# Fitting a minibinder to a head-tail connector protein

The chemical problem at this site on a Eubacteriales head-tail connector protein was to cover a hydrophobic helical surface while accommodating the acidic loop beside it. The starting 74-residue minibinder approached it with its first and third helices. Every structure here was predicted, and every binding outcome was inferred from those models without measurement.

Target: MELIDDAMQYAHAEESKDQVQPLFDAVYAYITNAIEEKDPEKNDNNPIFRLAVKMLFAQWYDDRSQEKGLSKLAFGLRAVIDQIQNGSGGDENAGG

Starting binder: SLSPEEAKELARLFAKLINYQRKLQKLMPESEDEEVREIIEILKRRIREVIEELKRIMSPEDVAEVEEILREVN

Mutations always refer to the binder. Each variant was built on, and compared with, the incumbent, meaning the best design up to that point.

## The acidic loop and the helices beside it

N19G+E65G produced a large predicted loss. N19 had hydrogen-bonded to the backbone of target A34 and E36 and rested against I35, while E65 lay on target L51. Glycine removes those side chains and tends to loosen helices, so either mutation could have contributed. The variant had no reliable binding pose.

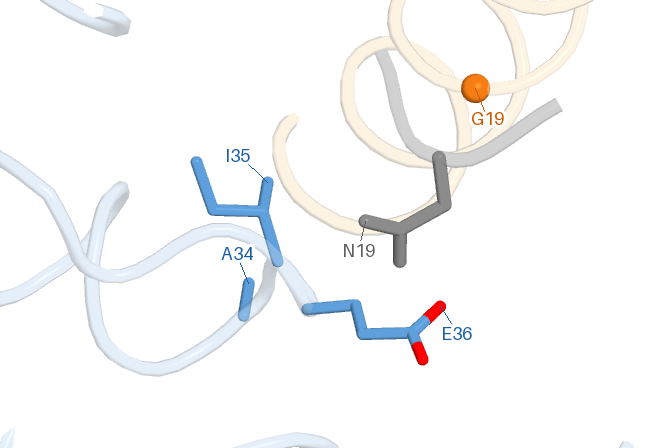
N19G is shown near target A34, I35 and E36, with the old side chain gray, the new one orange and target residues blue. Each close-up shows one of several predicted models, with close polar atoms joined by dashes; the text follows the consensus of the predictions, so the two can differ.

With Q21L+M58Y, predicted affinity decreased sharply. Q21 had touched target I48, and M58 had touched target M55. Leucine and tyrosine might seem suitable for such greasy neighbors, but the complex could not be modelled confidently, leaving the cause unresolved.

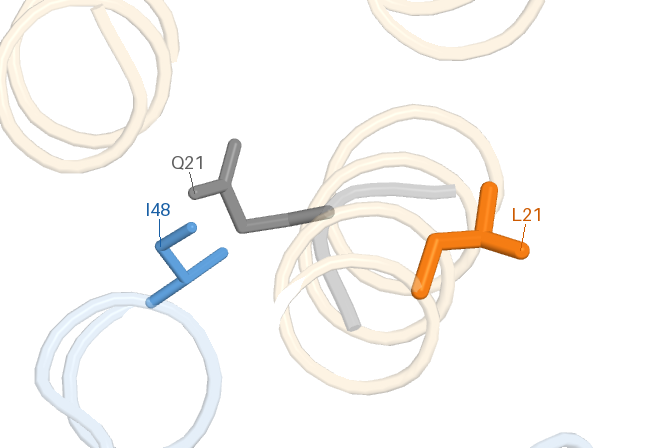
Q21L is shown beside target I48, with the variant overlaid on the earlier pose.

I18Y+D62P also brought a large predicted loss. Y18 kept isoleucine's contacts with target I35, I48 and F49, reached E37 and N46, and hydrogen-bonded to N43. However, P62 lacked aspartate's hydrogen bond to target Y10, and binder R22 now lay near the like-charged target K42. These costs, or proline's strain on helix 3, may have outweighed the added contacts.

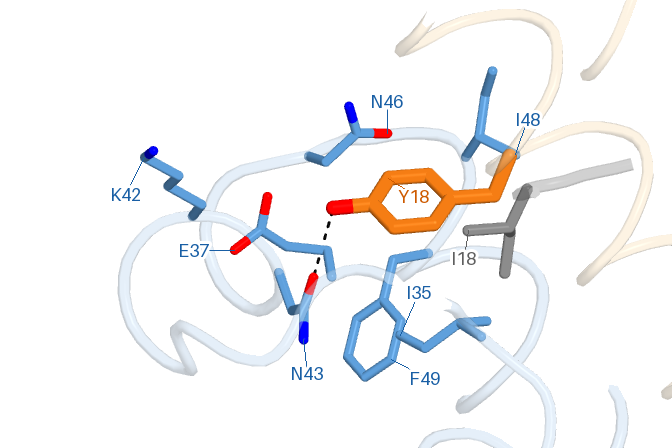
I18Y is shown among target I35, N43, I48, F49 and nearby residues.

## Around target L51 and Y30

Predicted affinity decreased with P4S+E65D. Position 4 made no consistent target contact in either form. Aspartate, a methylene shorter than glutamate, only grazed target L51, and binder R22 again approached target K42. Reduced coverage of L51 was a plausible cause.

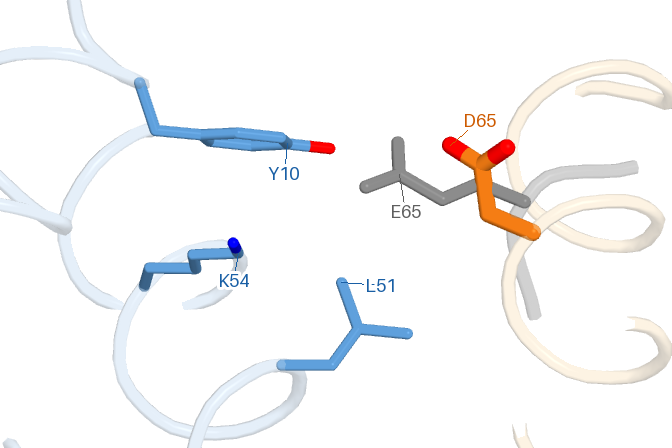
E65D is shown with target Y10, L51 and K54.

K8R+E65F registered a predicted loss. K8 had just brushed target Y30, whereas R8 formed a salt bridge with target D82. Yet F65 scarcely reached target L51, and binder I69 lost its contact there too. As with aspartate, the replacement at 65 left L51 less covered, which may have mattered more than the new charge pair.

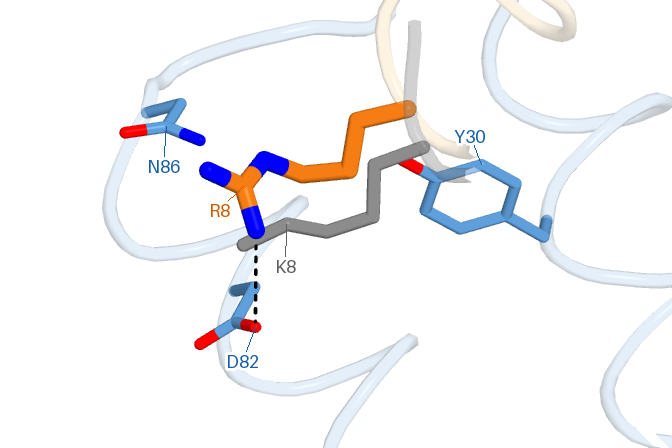
K8R is shown with target Y30, D82 and N86.

For P4R+F14L, the predicted loss was large. P4 had no lasting contact, but F14 had sat against target L51, A52 and M55 in the middle of the hydrophobic surface. Branched leucine may have fitted poorly there, although the uncertain pose and the accompanying arginine prevented a firm assignment.

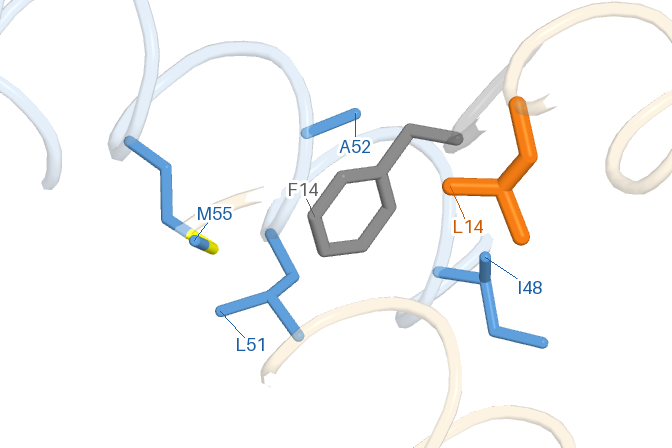
F14L is shown with target I48, L51, A52 and M55.

A11D+L70Y decreased predicted affinity steeply and yielded no dependable pose. A11 had nestled against target Y30, and L70 against target I48. Burying a carboxylate at the first position or crowding the second with a ring could each have disrupted the fit.

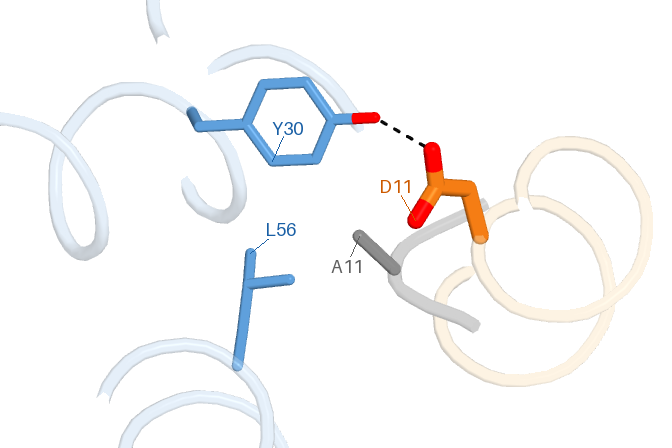
A11D is shown beside target Y30 and L56.

## Along binder helix 1 and its neighbors

A large predicted loss followed L2Q+N19P. L2 had lain against target Q59 and hydrogen-bonded to it through the backbone, while N19 had gripped the target's acidic loop. Proline cannot reproduce asparagine's hydrogen bonds and probably distorted helix 1, but no trustworthy pose emerged to check this.

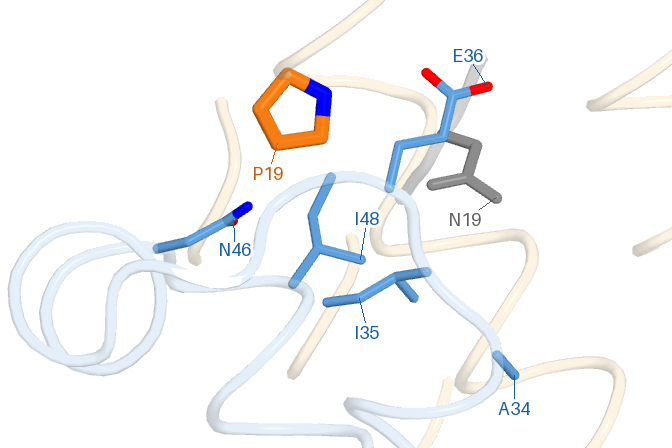
N19P is shown near target A34, I35 and E36, with the variant overlaid on the earlier pose.

A7V+M58I increased predicted affinity and became the incumbent. A7 had only skimmed target L56, Q59 and W60. Valine's extra methyl groups settled against Q59 and W60, and binder A11 gained contact with target L56. Since I58 largely withdrew from target M55, better filling around position 7 was the likelier explanation, though neither mutation was tested alone.

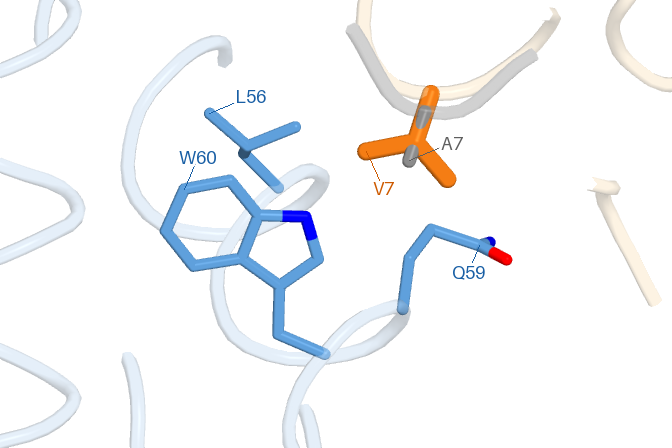
A7V is shown with target L56, Q59 and W60.

R22K left predicted affinity essentially unchanged and was not kept. Arginine had formed salt bridges with target E36 and E37, while lysine retained the one with E37. Either positive side chain apparently suited this acidic edge.

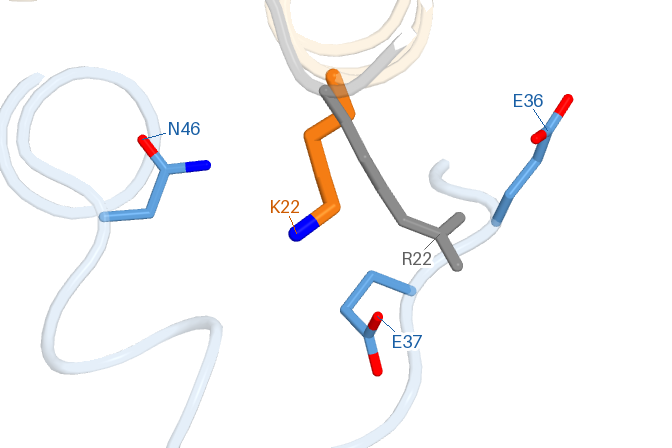
R22K is shown with target E36, E37 and N46.

V73I made no appreciable difference to predicted affinity, so valine stayed. At the end of helix 3, isoleucine preserved the contact with target P47 and extended to I48. Extra hydrophobic surface seemed to count for little at this peripheral position.

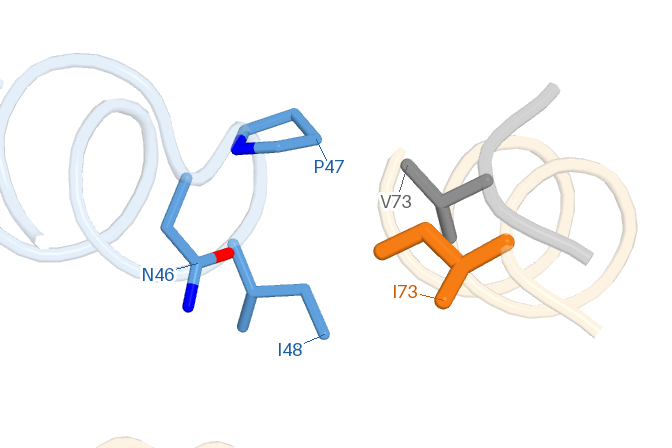
V73I is shown with target N46, P47 and I48.

With A11W+A15Y, predicted affinity decreased heavily. A11 had fitted against target Y30 and L56, and A15 against target A34. Alanines in direct contact imply closely spaced helices, so the aromatic rings probably lacked room. The model could not place this variant with confidence.

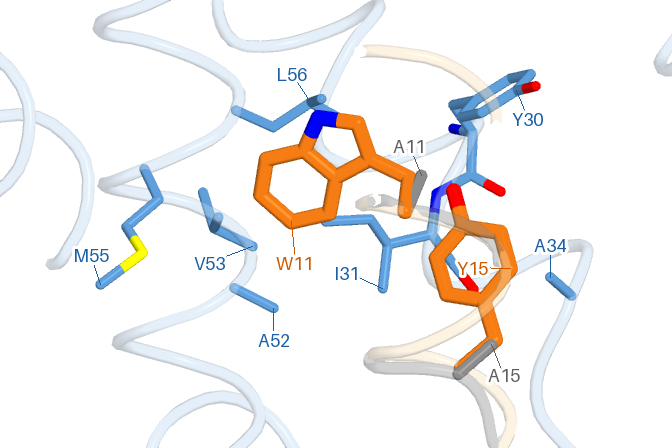
A11W+A15Y is shown near target Y30, A34 and L56, with the variant overlaid on the earlier pose.

F14M gave a predicted gain on its own and was carried forward. Methionine preserved phenylalanine's contacts with target L51, A52 and M55, and binder L10 now reached M55 as well. A flexible, unbranched chain may have molded to this surface better than a rigid ring, and it offered a reach that leucine lacked.

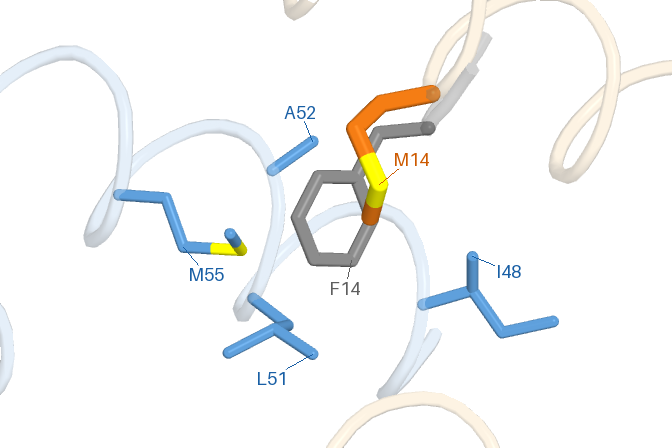
F14M is shown with target I48, L51, A52 and M55.

## Facing target I35 and E36

N19T alone caused a large predicted loss. Asparagine had contacted target I35 and E36 and hydrogen-bonded to the E36 backbone, whereas threonine merely brushed I35. Binder K23 also lost its salt bridge to target E36, and binder E65 lost a hydrogen bond to target Y10. Threonine's hydroxyl probably sat too close to its own helix to reach the loop.

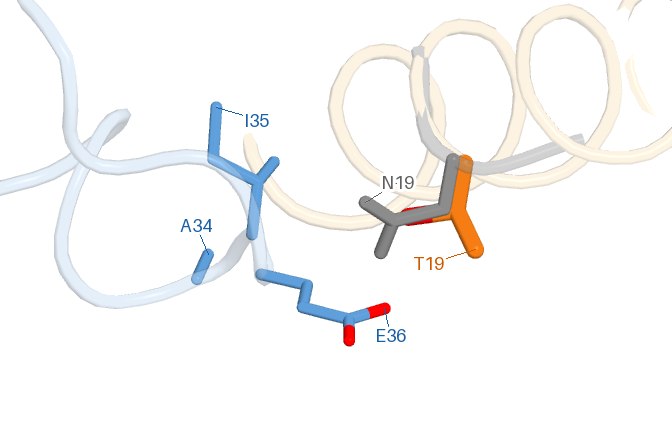
N19T is shown with target A34, I35 and E36.

Predicted affinity increased with N19D+I39E, which replaced the incumbent. Aspartate, shaped much like asparagine, kept the contacts with target I35 and E36 and the backbone hydrogen bond. It also put a negative charge near E36, and binder R22 lost its salt bridge with target E37. Position 39, on helix 2, had no persistent target contact before or after. The contacts did not explain the improvement, and neither mutation could be credited separately.

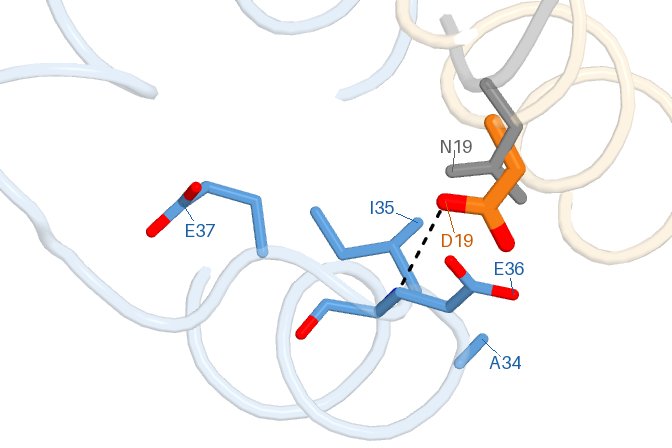
N19D is shown with target A34, I35, E36 and E37.

I18V+D19S led to a large predicted loss. V18 still touched target I35, I48 and F49, but S19, like threonine, gave up the backbone hydrogen bond and hardly met I35. Binder R22 and K23 lost their salt bridges to target E36, and binder L10 left target M55. Binder D62 regained its hydrogen bond to target Y10, evidently without compensating. The resemblance to N19T pointed toward serine, though valine may have contributed.

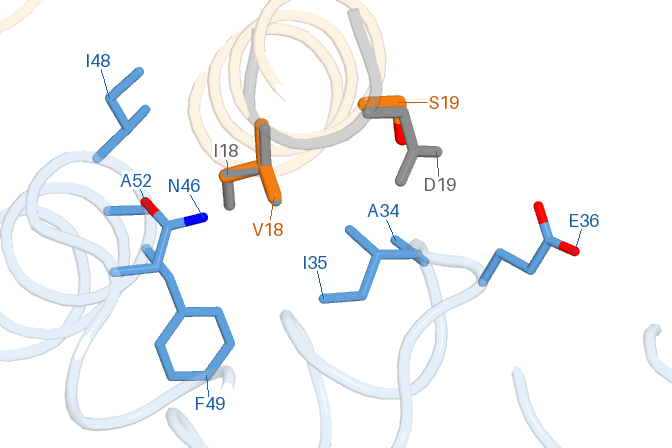
I18V+D19S is shown with target I35, E36, I48, F49 and nearby residues.

## What this target wants from a binder

The best design overall carried A7V+F14M+N19D+I39E+M58I, with a large predicted gain over the start and a confidently modelled interface.

Final binder: SLSPEEVKELARLMAKLIDYQRKLQKLMPESEDEEVREEIEILKRRIREVIEELKRIISPEDVAEVEEILREVN

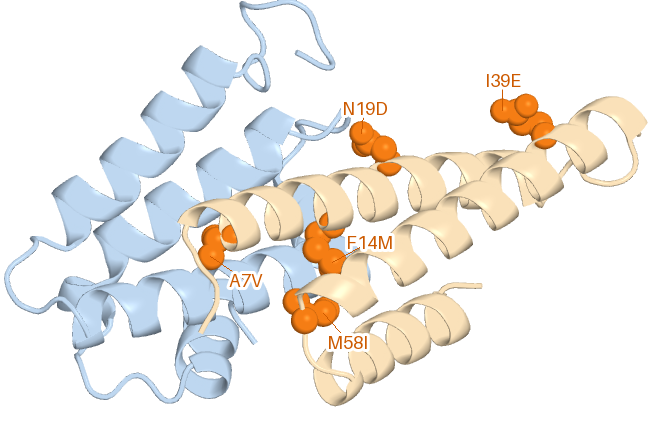
The final complex is shown with the target pale blue, the binder pale orange and side chains that differ from the start as orange spheres.

The predictions favored a closely fitted hydrophobic face on binder helix 1: valine at 7 against target L56, Q59 and W60, small alanines at 11 and 15, methionine at 14 over target L51, A52 and M55, and isoleucine at 18 against target I35, I48 and F49. On binder helix 3, V66, I69, L70 and V73 covered target P47, I48 and L51, with glutamate at 65 lying across L51.

At the acidic loop, the models preferred asparagine or aspartate at binder position 19, able to hydrogen-bond to the target E36 backbone, with positive residues at 22 and 23 alongside. They argued most directly against threonine at 19. On the weaker evidence of paired mutations, they also disfavored serine there, glycine or proline in the contacting helices, bulk at 11 and 15, charge at 11, and replacements at 65 that uncovered target L51.